# A nanobody against uroporphyrin-III methyltransferase

The target is uroporphyrin-III methyltransferase from Bacteroidota.

Target sequence: MSNITLKRIYDHKKPDDTYRILVDRVWPRGLKKSEIFLDEWNREVTPSVKIRKWFDHQESRFKEFTKLYTEELKQKEEELNRLRSIAKTKKVTLLYGAKDPQINHAVILRDVLTKLI

Starting nanobody, numbered sequentially along its chain: QVQLVESGGGLVQAGGSLRLSCAASGFTNRRFATAWFRRAPGKEREFVAAINGFPGRTYYTDSVKGRFTISRDHAKNTVSLQMNSLRPEDTAVYYCARPDFFSGIYGPDDYDYWGQGTRVTVSA

This is the structural model for those sequences.
């Protein structure tokens, strides 16, 4: 049973009794801070600009993107462990801006946080 | 309307103590971080201490570790900074700050709401 849920930020702006973390590097276009309830904006665990631009949301690149992003996350173990500790005591929602609910970096991050990969 | 109000500043001799308080009103989210910054004459604001909203972890700049203690009273919606073993270089205007959400601890740009400040002067 996963304590970490993924939701698209544009469709899920209000509090929901979870610890809500935006995991996009850049603030989502068209959203004001006043419109969104967040507990945290975490840029440290997002993909580097280099691999995000290379990926460019192309499904055919997602497998390799997963490998590259997972490798980057190995250097962020302290921050990942902090997020895991929060998830042990409270349900966590990772909020992302991407339109595709399956082909995006938040899916990879959740899998790394829950040690599925 | 949100508001942060500092109190407890004053004049104290080196080695003395002061307790600063930050009263918050109008905030609906109780999980926000609260930080103290200070600005000495002619300098930029620098980070002093913070307590995060969840789970309440504390952070300190190196020069105050062991001397300053940040704490929070949820019932009164206040955050306090106990300052012991004060030194002349602690002389500054002290500000409390809160963000809309947690995004970092140490930078002034990580915080969205600021009090007006309370002056602390530590004489030699």
């Amino acid at each position: 049973m996963s304590n970490i849920t993924l939701k698209r930020i544009y469709d899920h702006k209000k509090p929901d009794d979870t610890y809500r973390i935006l995991v996009d590097r850049v603030w989502p276009r068209g959203l004001k801070k006043s419109e969104i309830f967040l507990d945290e904006w975490n840029r440290e665990v997002t993909p580097s600009v280099k691999i995000r631009k290379w990926f460019d949301h192309q499904e055919s690149r997602f497998k390799e993107f997963t490998k590259l992003y997972t490798e980057e996350l190995k250097q962020k173990e302290e921050e990942l462990n902090r997020l895991r500790s929060i998830a042990k005591t409270k349900k966590v929602t990772l909020l992302y801006g991407a339109k595709d609910p399956q082909i995006n970096h938040a899916v990879i991050l959740r899998d790394v946080l829950t040690k599925l990969i | 309307q949100v508001q942060l109000v500092e109190s407890g500043g004053g004049l104290v001799q080196a080695g003395g103590s002061l307790r600063l308080s930050c009263a918050a009103s109008g905030f609906t989210n109780r999980r926000f971080a609260t930080a103290w910054f200070r600005r000495a004459p002619g300098k930029e604001r620098e980070f002093v201490a913070a307590i995060n909203g969840f789970p309440g972890r504390t952070y300190y700049t190196d020069s105050v570790k062991g001397r300053f203690t940040i704490s929070r009273d949820h019932a009164k919606n206040t955050v306090s900074l106990q300052m012991n073993s004060l030194r002349p270089e602690d002389t500054a205007v002290y500000y409390c700050a809160r963000p809309d959400f947690f995004s970092g601890i140490y930078g002034p740009d990580d915080y969205d709401y600021w009090g007006q400040g309370t002056r602390v002067t530590v004489s030699a």

Nothing here is measured: structures and binding effects alike are computational predictions.

## The CDR2 side of the interface

Q: What does the nanobody change F54->Y/G107->D/P108->E do to the interaction?

A: It tightens the predicted interaction, making this variant the parent, the best design so far and the base for what follows. In CDR2, Y54 keeps phenylalanine's contacts with target Y19, I86 and K90 and adds a hydrogen bond to target T89. The new hydroxyl plausibly helps, although the CDR3 mutations, whose positions make no lasting contact before or after, could contribute.

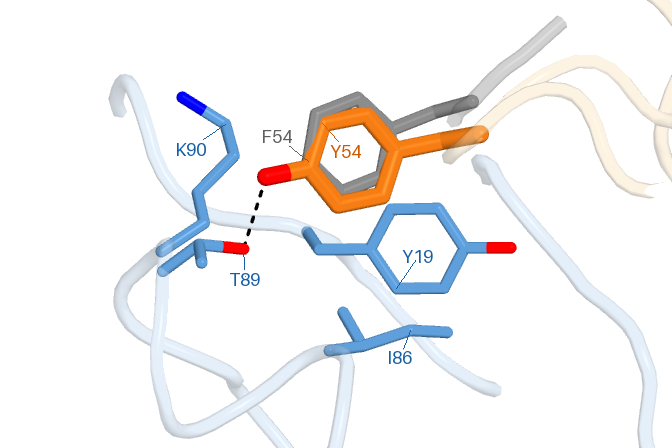
F54->Y beside target Y19, I86, T89 and K90, with the old side chain gray, the new one orange and target residues blue. The close-ups each come from a single predicted structure, whose polar contacts are dashed; the text follows the consensus of the predictions, so the two can differ.

## CDR1 and the middle of CDR3

Q: Does N29->S/R30->F/F101->M bring stronger binding than the parent's?

A: No, predicted binding weakens greatly, so the parent stays. Its CDR1 residues N29 and R30 only graze target F37, while F101 in CDR3 nestles against target W27, K33, L38 and W41. Flexible methionine may replace that ring poorly, but the variant cannot be placed reliably, so its contacts are unknown.

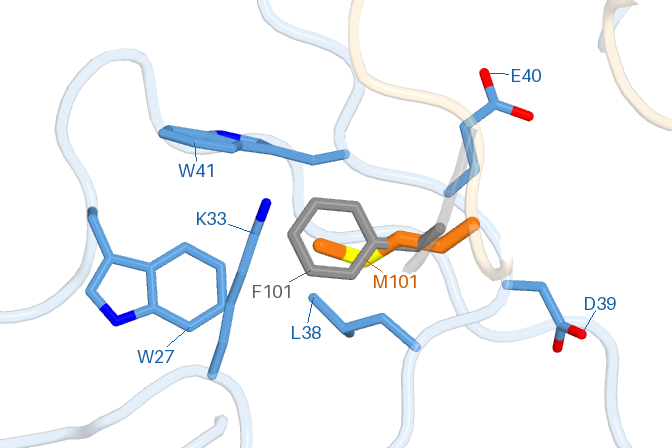
F101->M among target W27, K33, L38 and W41.

Q: Does Y54->F/F101->W/S103->R reduce binding?

A: Yes, it reduces predicted binding and leaves the binding geometry uncertain. The nanobody loses its hydroxyl for target T89, gains bulk at 101, and puts a positive charge where S103 brushes target W41 and R43. Crowding or repulsion could be involved.

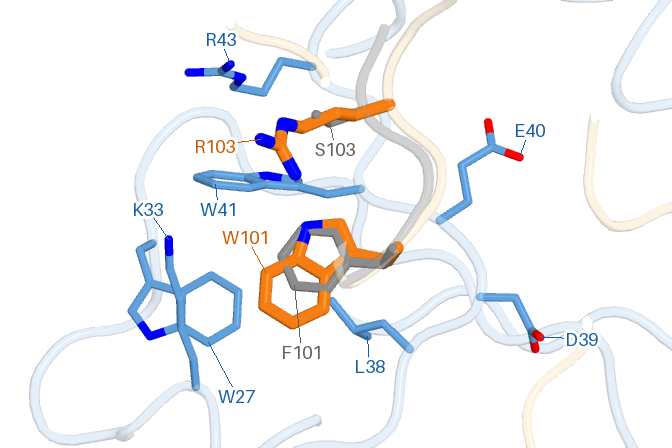
F101->W/S103->R near target W27, K33, W41 and R43.

Q: Is F101->K/S103->W an improvement over the parent?

A: No, it is predicted to be a large step backward, with no dependable placement. Lysine puts a positive charge where F101 meets target W27, L38, W41 and the likewise positive K33. That seems unfavorable, though tryptophan may also be too large at binder position 103.

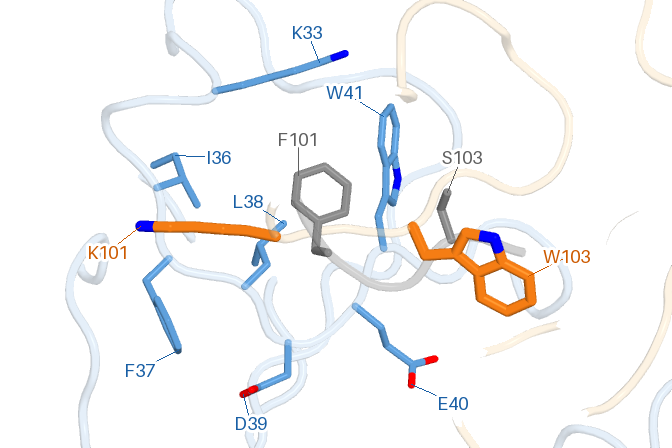
F101->K/S103->W near target K33, L38 and W41.

Q: What does N29->Y/R30->I/R31->W do to the interaction?

A: It greatly loosens the modelled interaction. These CDR1 mutations alter light contacts with target F37 and remove the charge R31 uses to pair with target D39. Any relief from R31's closeness to positive target K90 apparently cannot compensate, but the new contacts are unresolved.

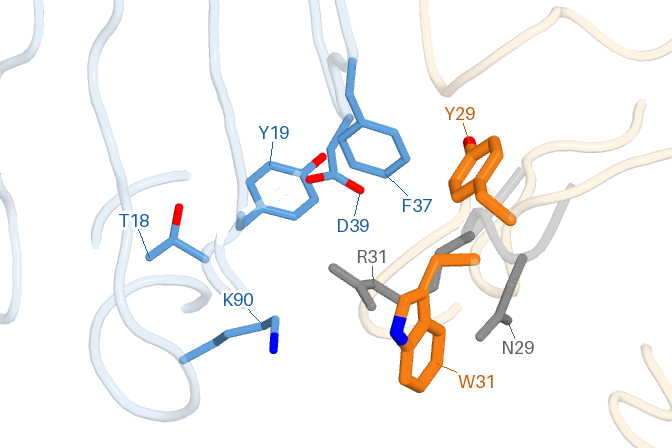
R31->W and N29->Y, laid onto the parent's pose, near target T18, F37, D39 and K90.

Q: Does N52->T/S103->I strengthen binding?

A: Yes, stronger binding is predicted, and this becomes the parent. Where serine only skims target W41 and R43, I103 rests against that tryptophan, plausibly a better partner for its nonpolar ring. Y54 also gains a hydrogen bond to the backbone of target T89. CDR2 position 52 makes no lasting contact either way, but an indirect contribution remains possible.

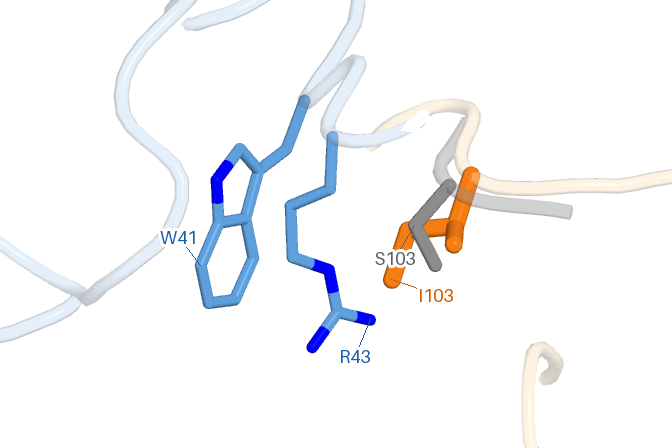
S103->I beside target W41 and R43.

Q: Does D100->S/I103->M reduce binding?

A: No, predicted binding holds, and the parent is retained. Methionine lies against target W41 as isoleucine does. S100 gives up aspartate's packing and salt bridge with target K33, and F101 loses contact with target D39. Those contacts may be dispensable, or methionine may offset their loss.

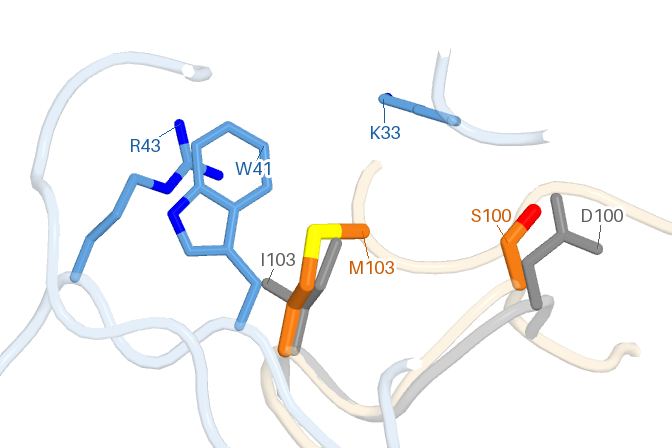
D100->S/I103->M near target K33, W41 and R43.

Q: Does R31->K/F102->E improve on the parent?

A: No, predicted binding falls sharply, with no trustworthy geometry. The parent's F102 forms backbone-to-backbone hydrogen bonds with target D39 and W41 and leans on target E40, so glutamate would probably be repelled by acidic neighbors. K31 keeps its charge but may not reproduce arginine's bonds to target D39 and the target T18 backbone.

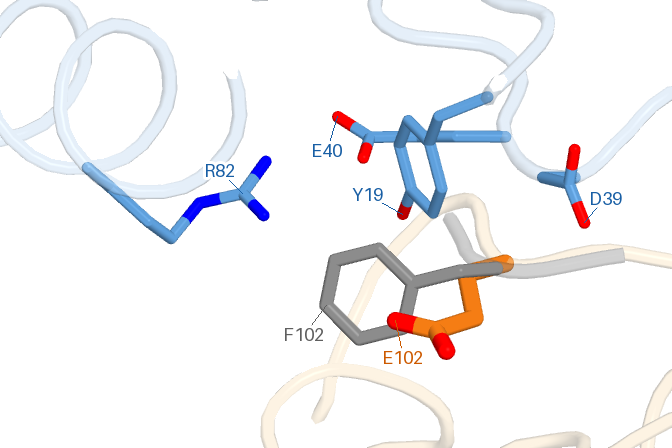
F102->E near target Y19, D39, E40 and R82.

Q: How does R31->H/P55->F/F102->H affect the interaction?

A: The computed interaction becomes much looser, and its arrangement unclear. Mostly neutral histidine is unlikely to preserve R31's salt bridge with target D39, and offers a smaller, more polar ring than F102 beside target E40. Phenylalanine also adds bulk where P55 in CDR2 grazes target I86.

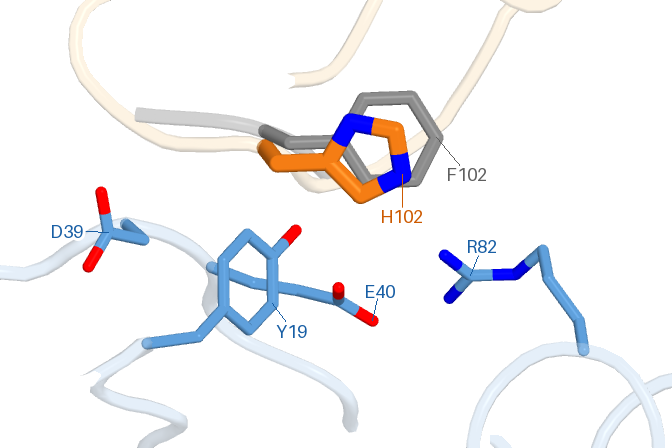
F102->H, laid onto the parent's pose, near target Y19, D39, E40 and R82.

## Around target K33 and the R82 helix

Q: Does Y59->P/D112->S bring stronger binding?

A: No, binding is expected to be far weaker. Serine cannot keep the salt bridge between CDR3's D112 and target K33. Y59 has only glancing contact with target R82, but proline could distort CDR2. Without a reliable complex, both explanations remain open.

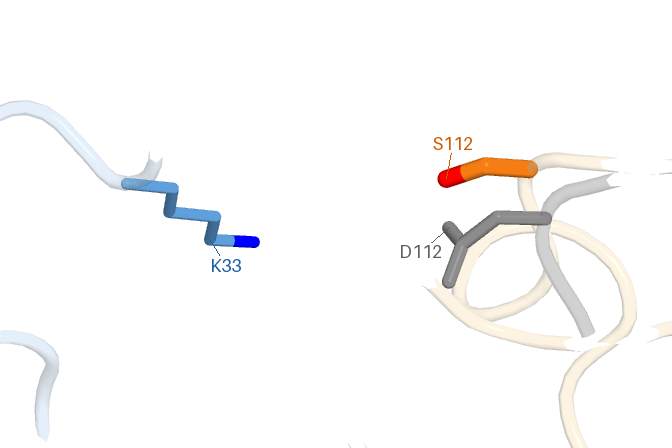
D112->S beside target K33.

Q: Does Y54->F/F101->L reduce binding?

A: Yes, the predicted reduction is large, and the variant finds no convincing position. Y54's hydroxyl for target T89 is gone again. Leucine stays hydrophobic, but may not match the flat surface F101 presents to target W27 and W41.

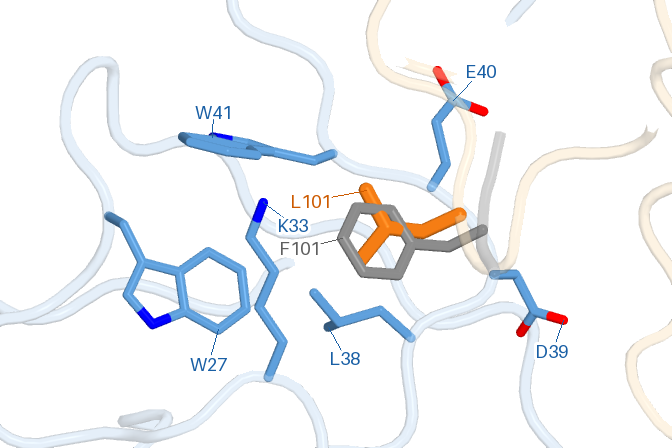
F101->L among target W27, K33, L38 and W41.

Q: Is P55->V/I103->E an improvement?

A: No, it is a major predicted setback. Glutamate puts a charge where I103 covers target W41, and valine removes proline's backbone constraint near target I86. Either might hurt, though the new contacts cannot be established.

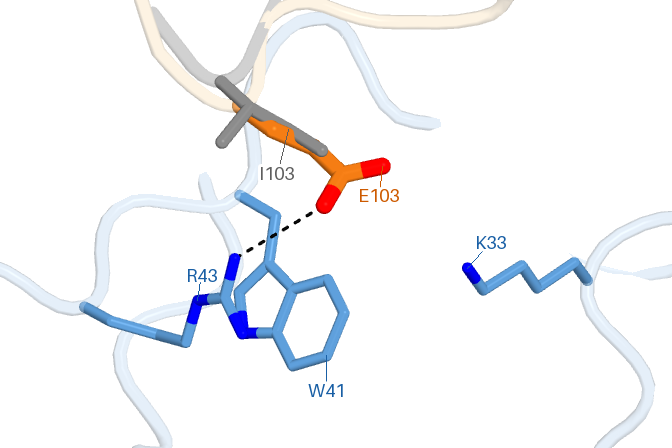
I103->E near target K33, W41 and R43.

Q: What does F101->D/D112->W do to the interaction?

A: It loosens the predicted interaction drastically, leaving no credible placement. Aspartate replaces the ring lying against target W27, L38 and W41, while tryptophan removes the charge paired with target K33. Each site probably gets the wrong chemistry for its neighbors.

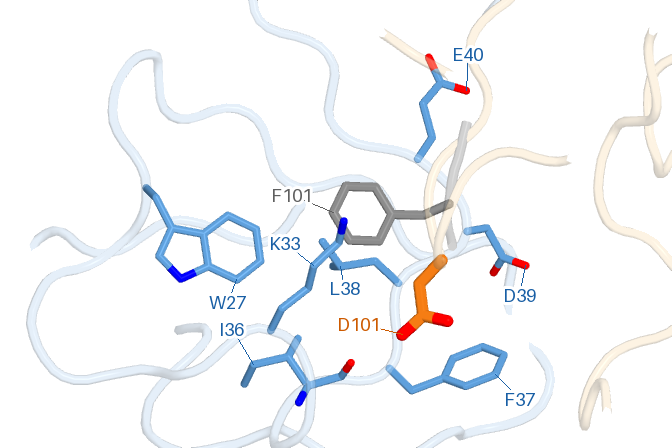
F101->D, laid onto the parent's pose, near target W27, K33, L38 and D39.

Q: Does R57->M/D112->F strengthen binding?

A: No, computed binding is much weaker, and the geometry is unsettled. R57 in CDR2 only brushes target R82, whereas D112 pairs with target K33. Every replacement of D112 accompanies a large loss, suggesting that this bridge matters, although none is tested alone.

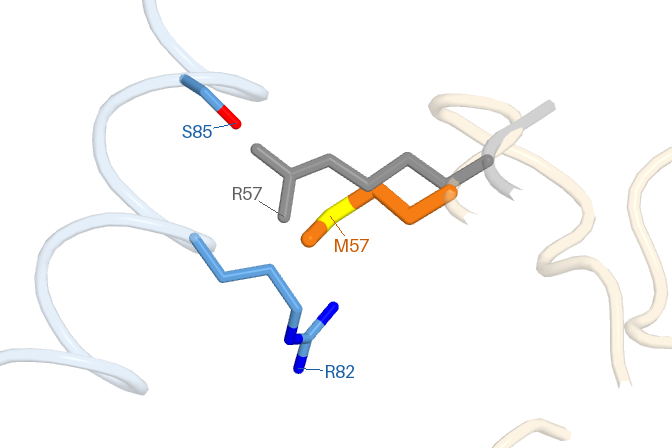
R57->M beside target R82 and S85.

Q: Does Y54->F/F101->W reduce binding?

A: Yes, predicted binding drops steeply, without a dependable structure. Y54's hydrogen bonds to target T89 are forfeited, and tryptophan may fit F101's site poorly. This pair costs less in the earlier step with S103->R, but the parents differ, so arginine cannot be credited.

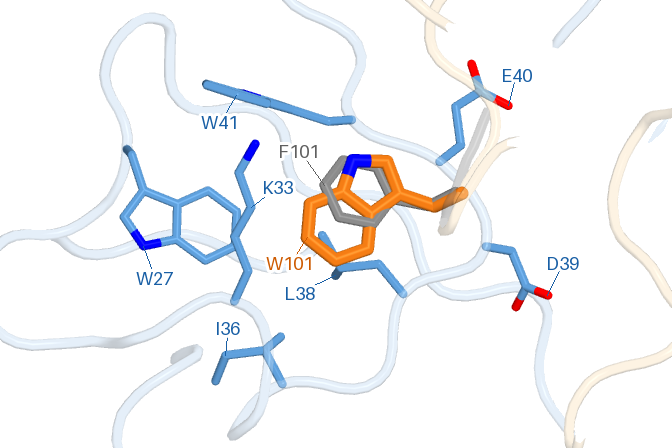
F101->W among target W27, K33, L38 and W41.

Q: Is R57->F/I105->P an improvement over the parent?

A: Yes, a large predicted improvement, and both mutations carry forward. Arginine merely grazes the like-charged target R82, whereas F57 settles against target R82 and I86. A neutral ring plausibly suits their hydrocarbon portions. Position 105 in CDR3 has no persistent contact before or after, but proline might help by stiffening the loop.

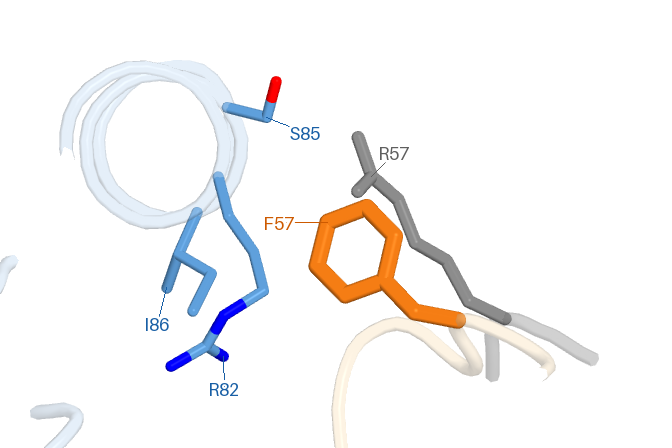
R57->F beside target R82, S85 and I86.

## The aromatic contacts and their flanking loops

Q: What does Y54->H/F101->W do to the interaction?

A: It greatly loosens the predicted interaction. H54 only skims target Y19 and K90, losing tyrosine's contact with target I86 and bonds to target T89. W101 keeps target W27, K33 and L38 but loses target D39 and W41. The binder's P55 now presses against target I86, apparently too little to compensate.

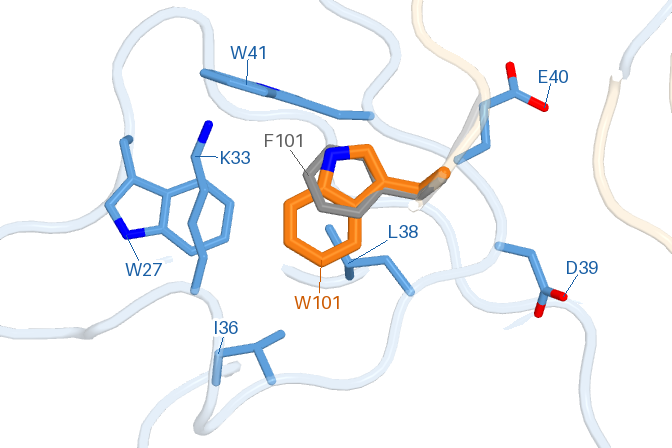
F101->W near target W27, K33, L38, D39 and W41.

Q: Does N29->S/P99->Q bring stronger binding?

A: No, predicted binding weakens. Neither CDR1 position 29 nor CDR3 position 99 consistently touches the target in either design. F101 even gains contact with target E40, and F102 with target R82, so the contacts do not explain this loss.

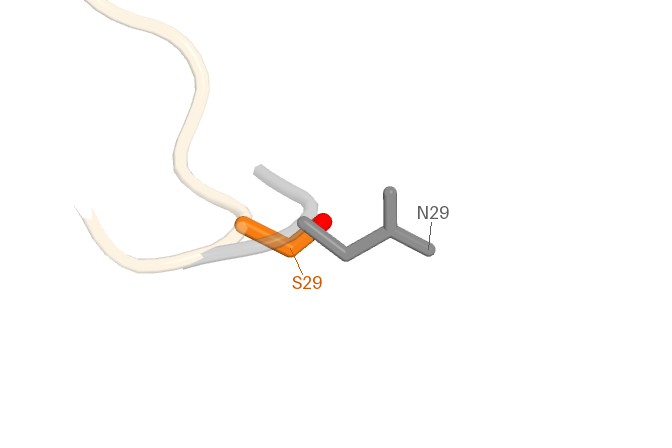
N29->S, with no target residue close enough to draw.

## The whole interface

The best design carries N52->T/F54->Y/R57->F/S103->I/I105->P/G107->D/P108->E. It is predicted to bind far better than the start, with a confidently modelled interface.

Final sequence: QVQLVESGGGLVQAGGSLRLSCAASGFTNRRFATAWFRRAPGKEREFVAAITGYPGFTYYTDSVKGRFTISRDHAKNTVSLQMNSLRPEDTAVYYCARPDFFIGPYDEDDYDYWGQGTRVTVSA

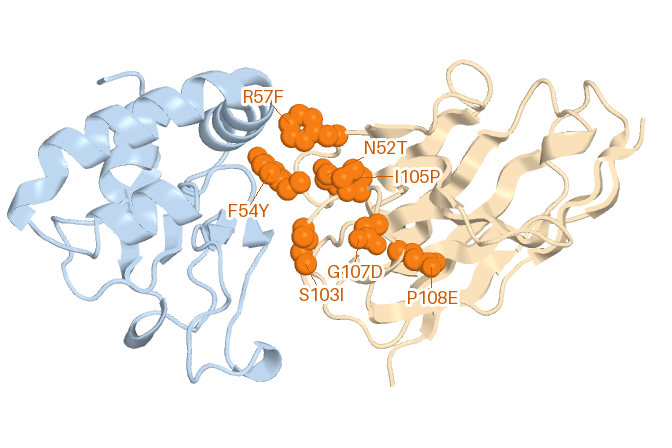
The final complex, with the target pale blue, the binder pale orange and side chains that differ from the start as orange spheres.

In CDR3, the predictions favor phenylalanine at 101 against target W27, K33, L38, D39 and W41. Beside it, the binder's F102 lies on target E40 and pairs its backbone with target D39 and W41. Position 103 suits isoleucine, or perhaps methionine, against target W41.

In CDR2, they favor tyrosine at 54, with its ring against target Y19, I86 and K90 and its hydroxyl at target T89, plus phenylalanine at 57 against target R82 and I86. CDR1 supplies an arginine for target D39: R31 earlier, but R30 in the final model, where it also contacts target F37 and the target L38 backbone.

The predictions discourage replacing binder F101 or F102, losing Y54's hydroxyl, or putting a charge at 103. Keeping D112 also looks prudent, although its bridge to target K33 is not among the final contacts. Because every step combines mutations, these preferences remain inferences.